# Fitting a nanobody to a surface of acids and aromatic rings

A surface that mixes carboxylates, aromatic rings and exposed backbone poses a chemical problem. Covering it displaces water, so a binder must bury the nonpolar parts while finding new partners for the polar ones. The surface here belongs to a periplasmic divalent cation tolerance protein from Actinomycetes, and the binder is a nanobody. Every structure and binding effect described below is computed, and none has been measured.

Target sequence: MSGQLATLGSAIRSERDDVTDEHVVVISTTDSAESAAELAKAIVDARLAACVQVSSPIRSVYRWDGVVQDDQEWQLWIKSARDRLDELTAFIKANHSYDTPEVVALPIVGGNPDYLKWITDETRG

Starting nanobody: QVQLQESGGGLVQAGGSLRLSCAASGSIKRILDMGWYRQAPGKQRELVAAITILGLANYANSVKGRFTISRDNAANTVYLQMNSLKPEDTAVYYCNVEIPIGYPGRYDYWGQGTQVTVSS

Here is the predicted structure of the unmutated complex.
Amino acid sequence: MSGQLATLGSAIRSERDDVTDEHVVVISTTDSAESAAELAKAIVDARLAACVQVSSPIRSVYRWDGVVQDDQEWQLWIKSARDRLDELTAFIKANHSYDTPEVVALPIVGGNPDYLKWITDETRG
Amino acid sequence: QVQLQESGGGLVQAGGSLRLSCAASGSIKRILDMGWYRQAPGKQRELVAAITILGLANYANSVKGRFTISRDNAANTVYLQMNSLKPEDTAVYYCNVEIPIGYPGRYDYWGQGTQVTVSS
């Protein structure tokens, strides 16, 4: 009998049945706390993320148009499901204060299962 | 490269209404904030109302409850519905739009202005 395999398979199947619930952190930046907050609210209202955290100001050093810049910016840390990433990216691009916004996705490789499930549940529509 | 065409100004009696329109044309990918400013003779230009690309509006205290700003993103047009007009609303009204440029930054475009005169 496969009792040990069935018990392990059940736990593994539960975890593996949720493997399609891959999650990401999407990072974007804006030029003001107000634009960051407005975009964050719009993303959550659209159910494109469960949570958007807006940073305190950061210092950004980068080259643009041949010149090294040193600016103050605000980060958005966006917790979402992998299967919403394309729509989220398009939404940010269409509503961002920059013409060429940072929209970078990082995989969430694991964490608190209750939190990750909440991300999935809040991004279904 | 962006042209603004304002319309809807004119002479109106106190208590009346006017609707201003401002259409943007040219090389426009998208417009960030759109807004209306006004300037009476001898005074500084002041914000009347502004609306973000996501539709968040804000108003000067002197016009709250009487004026409504709206925008049509497909037409690149912003509107100002002005109700319950008062003589102190008499001014030249200017349209303003912000266009994103590159990674950071915005460029402001201004209309030529349209006169609103409210008689008592």

Residues are numbered sequentially along each chain, without an antibody numbering scheme. Each candidate is compared with the parent sequence, meaning the best design so far.

## The CDR2 and CDR3 contacts

The first candidate combines L54->Q with Y103->E, and predicted binding gets worse. In the parent, L54 of CDR2 rests against the target's helical residues E38, A42 and N95. Y103 of CDR3 lies against target Y62, W64, E73 and Y98, and hydrogen-bonds to E73. The candidate has no reliably placed complex. Glutamine makes a nonpolar contact polar, and glutamate could repel E73, but their effects cannot be separated.

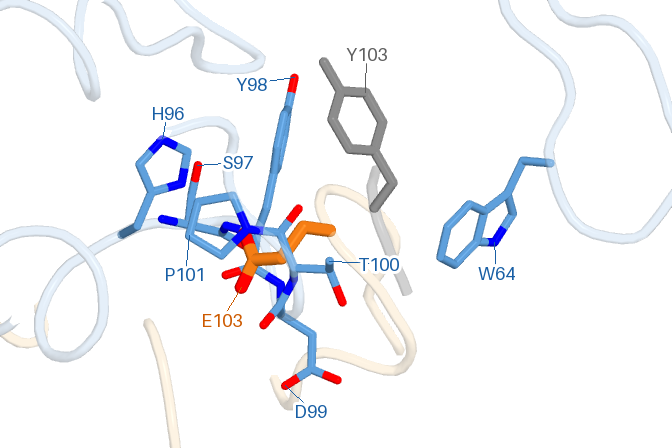
Y103->E, laid onto the parent's pose near target W64, Y98 and T100, with the old side chain gray, the new one orange and target residues blue. Only one of the repeated predictions is pictured each time, with dashes for its possible hydrogen bonds; only those that persist from model to model count as bonds in the text.

G102->H is a predicted loss for binding. This CDR3 glycine makes backbone-to-backbone hydrogen bonds with the target's loop residues D99 and T100, and with histidine the model finds no dependable pose. Glycine permits close approach and unusual backbone angles, either of which a side chain could disturb.

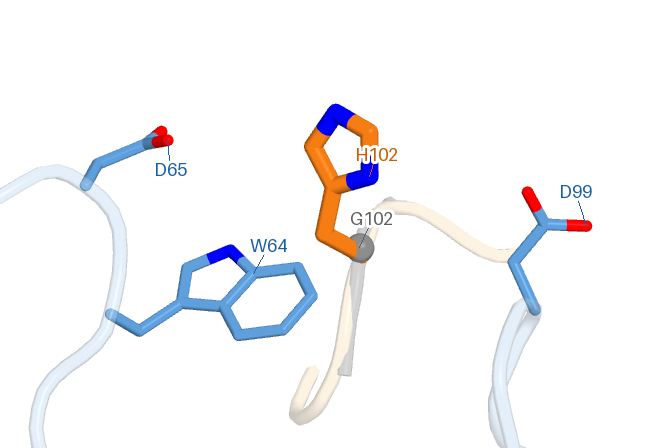
G102->H near target W64, D65 and D99.

In silico, the affinity of the candidate carrying L56->D and G102->Q declines relative to the parent sequence. L56 of CDR2 originally leans on target E38, while G102 supplies the backbone pairing. How the candidate docks is uncertain. Aspartate would put one acid beside another, and glutamine may crowd the pairing, so either change could be responsible.

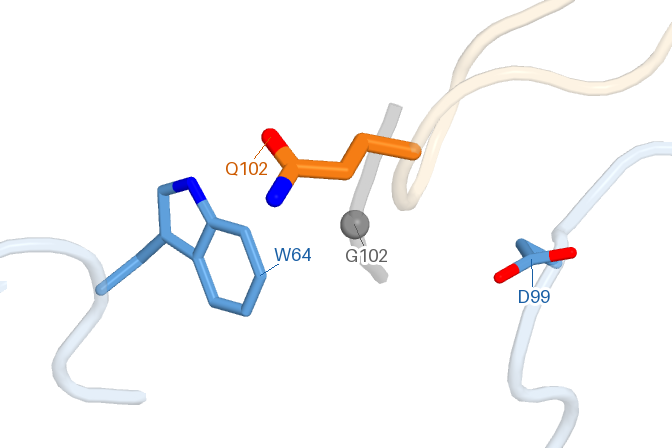
G102->Q near target W64 and D99.

## The salt bridges of CDR1 and CDR3

Against the parent sequence, K29->I likely loses on binding. K29 of CDR1 forms a salt bridge with target D99. Isoleucine cannot pair with a carboxylate, and no convincing complex emerges, which suggests that the charge helps position the nanobody.

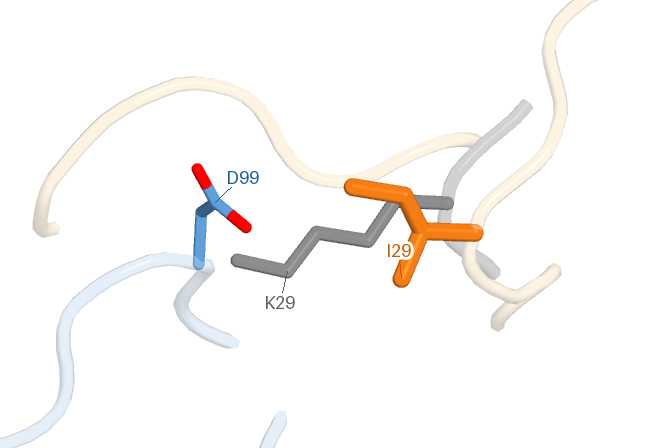
K29->I near target D99.

Between the parent sequence and the R106->I candidate, the better predicted binder is the parent. R106 of CDR3 makes a salt bridge with D31 in a target loop, whereas the isoleucine candidate has no well-defined pose. Losing the charge may contribute, though so may placing a branched, nonpolar side chain in this loop.

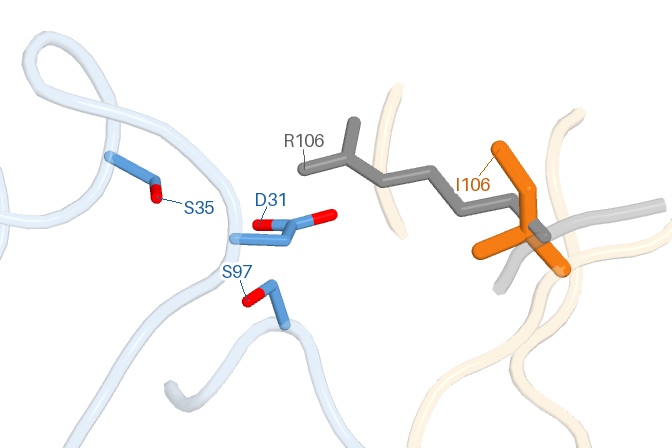
R106->I near target D31, S35 and S97.

## The aromatic patch and the helical face

The next change modeled is Y103->L, and it appears to leave binding unaffected. Leucine keeps the tyrosine's contacts with target Y62 and W64 and adds T100, while giving up Y98 and the hydrogen bond to E73. A ring thus seems dispensable at binder position 103, provided some hydrocarbon covers the target's aromatic residues. The parent keeps tyrosine.

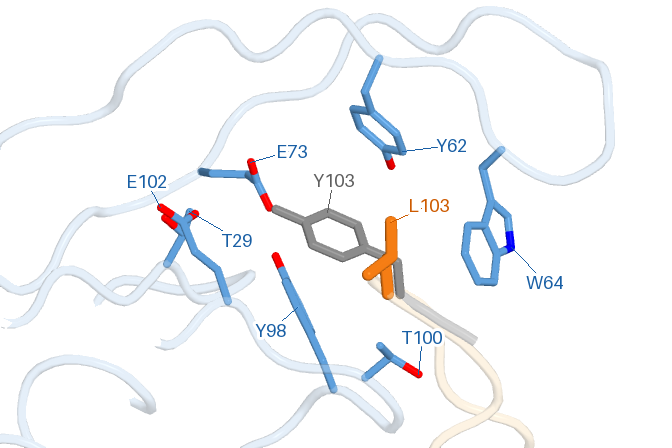
Y103->L among target Y62, W64, E73, Y98 and T100.

With L54->N, predicted binding gets worse. The leucine's fit against target E38, A42 and N95 gives way to an uncertain pose. Asparagine is close to leucine in size but is polar, so this single change suggests that the helical face prefers a nonpolar partner.

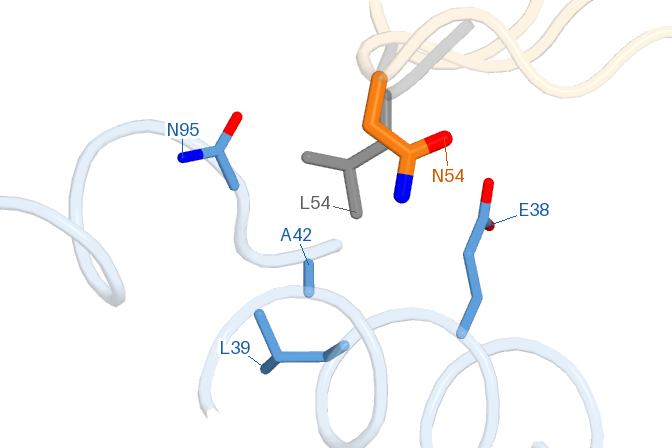
L54->N, laid onto the parent's pose near target E38, L39, A42 and N95.

Together, L54->D and G102->Y are a computed loss for binding. Neither the leucine's helical contacts nor the glycine's backbone pairing can be confirmed, because the complex is poorly defined. Aspartate could repel target E38 and tyrosine could obstruct the approach to D99. The result agrees with the single changes at both positions but does not apportion the loss.

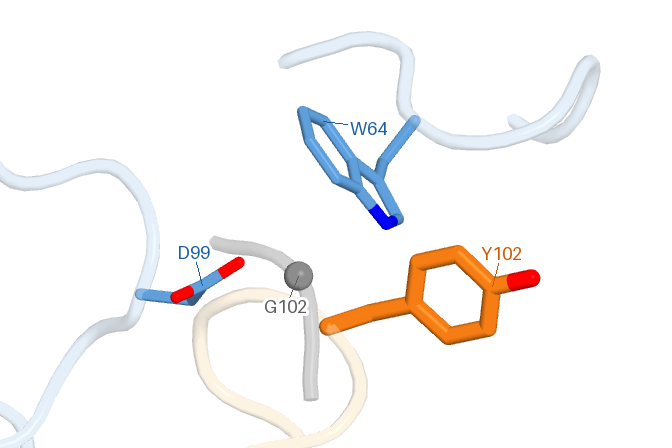
G102->Y, laid onto the parent's pose near target W64 and D99.

The computed affinity of the Y103->K candidate improves over that of the parent sequence. Lysine retains the tyrosine's packing against target Y62, W64 and Y98, and replaces the hydrogen bond to E73 with a salt bridge. Its methylene chain apparently covers the rings, as leucine partly does, while its charged tip adds something leucine lacks. K103 is carried forward.

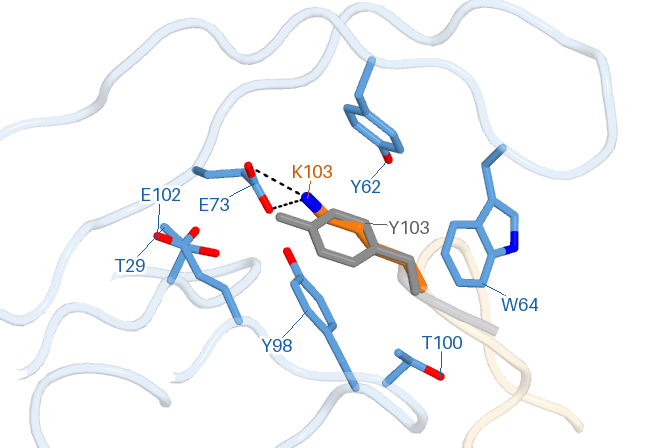
Y103->K among target Y62, W64, E73 and Y98.

Against this new parent sequence, P104->K likely wins on binding. The CDR3 proline touches target W64 in the parent. Lysine instead lies along Y98 and D71 and forms a salt bridge with D71. The same chemistry seems to apply again, with a hydrocarbon stem beside a ring and a positive tip beside an acid. K104 joins the parent.

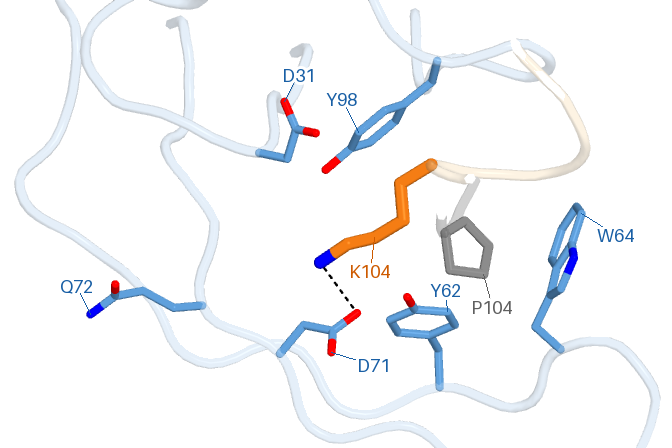
P104->K near target W64, D71 and Y98.

## Around the target's H96 to D99 loop and the adjoining helices

Of the parent sequence and the L32->Y candidate, the better predicted binder is the candidate. Leucine at this CDR1 position contacts target S97, and tyrosine extends the contact to H96. Elsewhere, the backbone of binder G102 gains a hydrogen bond to target D99, and binder R106 gains one to the backbone of target S97. The broad ring may seat the neighboring loops more snugly. Y32 is retained.

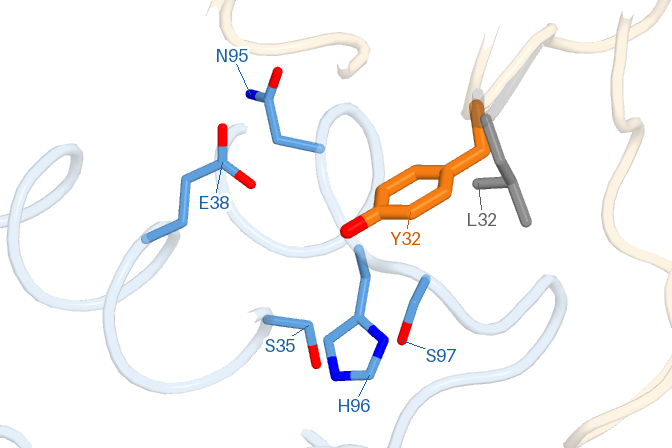
L32->Y near target N95, H96 and S97.

When R106->Y is modeled, binding appears unaffected. Arginine's salt bridge with target D31 and its hydrogen bond to the S97 backbone both disappear, and tyrosine makes no lasting contact. The contacts do not explain the tie. The salt bridge is evidently dispensable in this parent, so the earlier isoleucine result may reflect side-chain shape or the different parent. R106 stays.

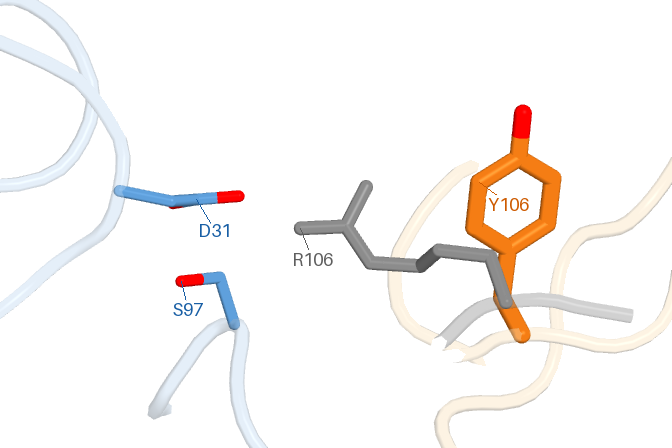
R106->Y near target D31 and S97.

With L56->Y, predicted binding stays about where it was. Tyrosine rests on target E38 just as leucine does, and the larger side chain finds no additional partner. This CDR2 position seems to tolerate bulk without rewarding it, and the parent keeps leucine.

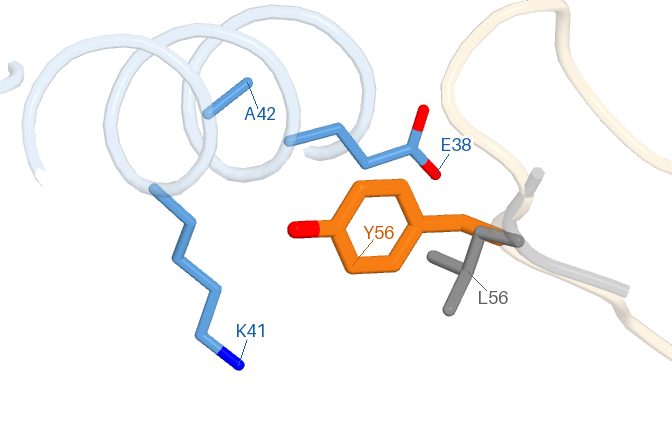
L56->Y near target E38, K41 and A42.

The pairing of R30->K with I101->F is a predicted gain for binding. In the parent, R30 of CDR1 touches target A94 and hydrogen-bonds to the backbone of H96 and Y98. Lysine gives up the A94 contact, keeps those bonds and also reaches the backbone of K93. Its compact amino group may suit the carbonyls where the helix ends. At position 101 in CDR3, isoleucine and phenylalanine both merely graze target D99. The contacts point toward lysine, but neither change is tested alone, and both are carried forward.

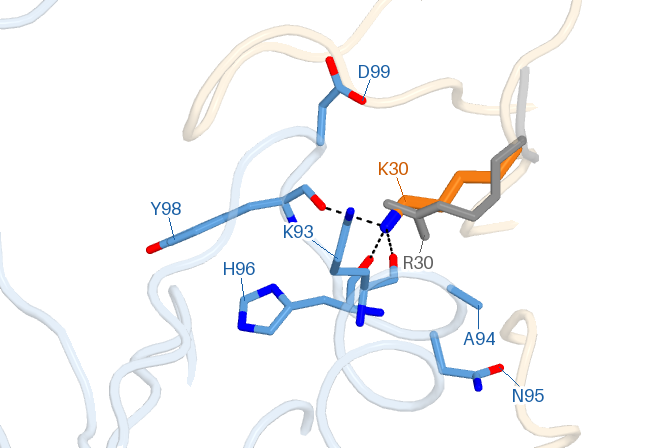
R30->K near target K93, A94, H96 and Y98.

In silico, affinity declines for the candidate combining I53->L with F101->D. Leucine preserves the contact between CDR2 position 53 and target N95, while aspartate brings a negative charge close to target D99. Binder P100 gains contact with target S97, but binder T52 loses its packing on target E38. Charge repulsion is a plausible cause, although a shift of CDR2 may also contribute.

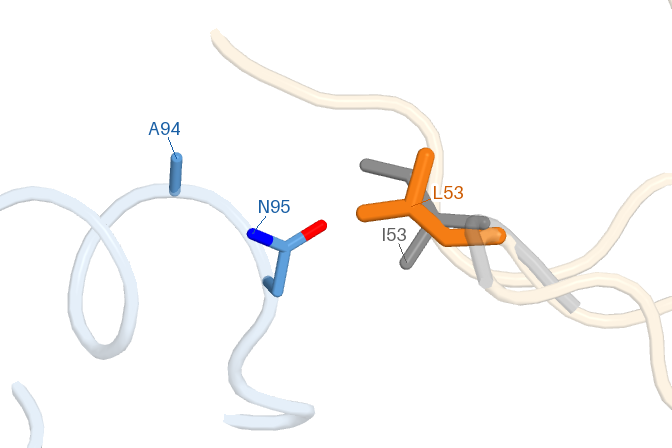
I53->L near target A94 and N95.

Against the parent sequence, Y32->M likely loses on binding, and by a large margin. Methionine still touches target H96 and S97, but binder P100 loses its contact with target Y98. So modest a difference in contacts does not fully explain the size of the loss. A rigid ring may support the interface in a way that a flexible chain cannot.

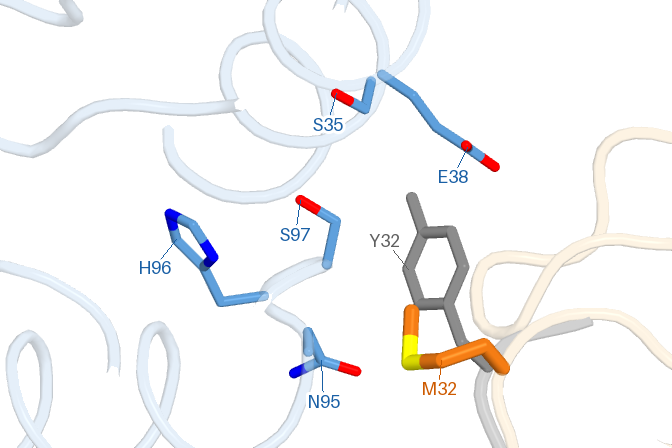
Y32->M near target N95, H96 and S97.

Between the parent sequence and the F101->Y candidate, neither is predicted to bind better. Both rings only brush target D99, and the added hydroxyl appears to find no partner. F101 remains.

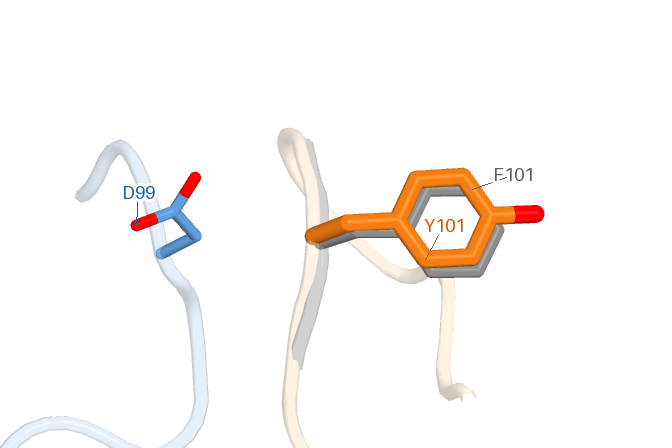
F101->Y near target D99.

## The assembled interface

The best design carries R30->K, L32->Y, I101->F, Y103->K and P104->K. It is predicted to bind far better than the starting nanobody, and its interface is modeled with confidence.

Final nanobody: QVQLQESGGGLVQAGGSLRLSCAASGSIKKIYDMGWYRQAPGKQRELVAAITILGLANYANSVKGRFTISRDNAANTVYLQMNSLKPEDTAVYYCNVEIPFGKKGRYDYWGQGTQVTVSS

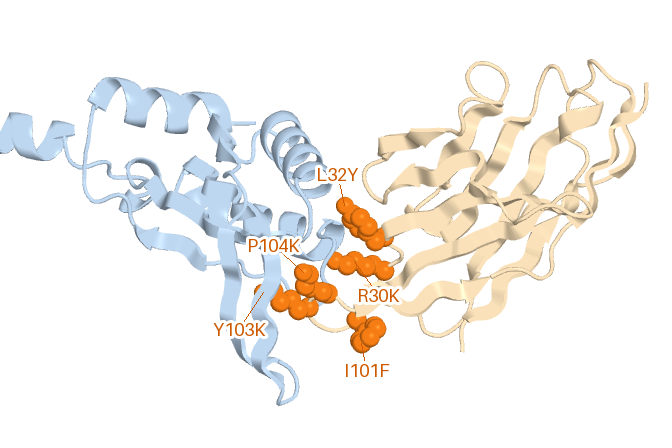
The final complex, with the target pale blue, the binder pale orange and the side chains that differ from the start shown as orange spheres.

The predictions favor positive side chains with long hydrocarbon stems where the target's acids adjoin its rings. Binder K103 crosses Y62, W64 and Y98 to reach E73, and binder K104 pairs with D71. Along the target's loop, they favor a positive charge at binder position 29 for D99, an aromatic ring at 32 against H96 and S97, and glycine at 102 for backbone pairing with D99 and T100. Lysine at 30 suits the target's exposed backbone, although its benefit is established only together with F101.

On the helical face, the predictions favor nonpolar leucine at binder position 54, flanked by T52, I53 and L56. Positions 56 and 106 accept tyrosine without gain, as does 101. The changes to avoid are a side chain at 102, a polar residue at 54, methionine at 32, and isoleucine at 29 or 106. Acids at 54, 56, 101 and 103 also look unfavorable beside the target's own carboxylates, though each appears only alongside another change.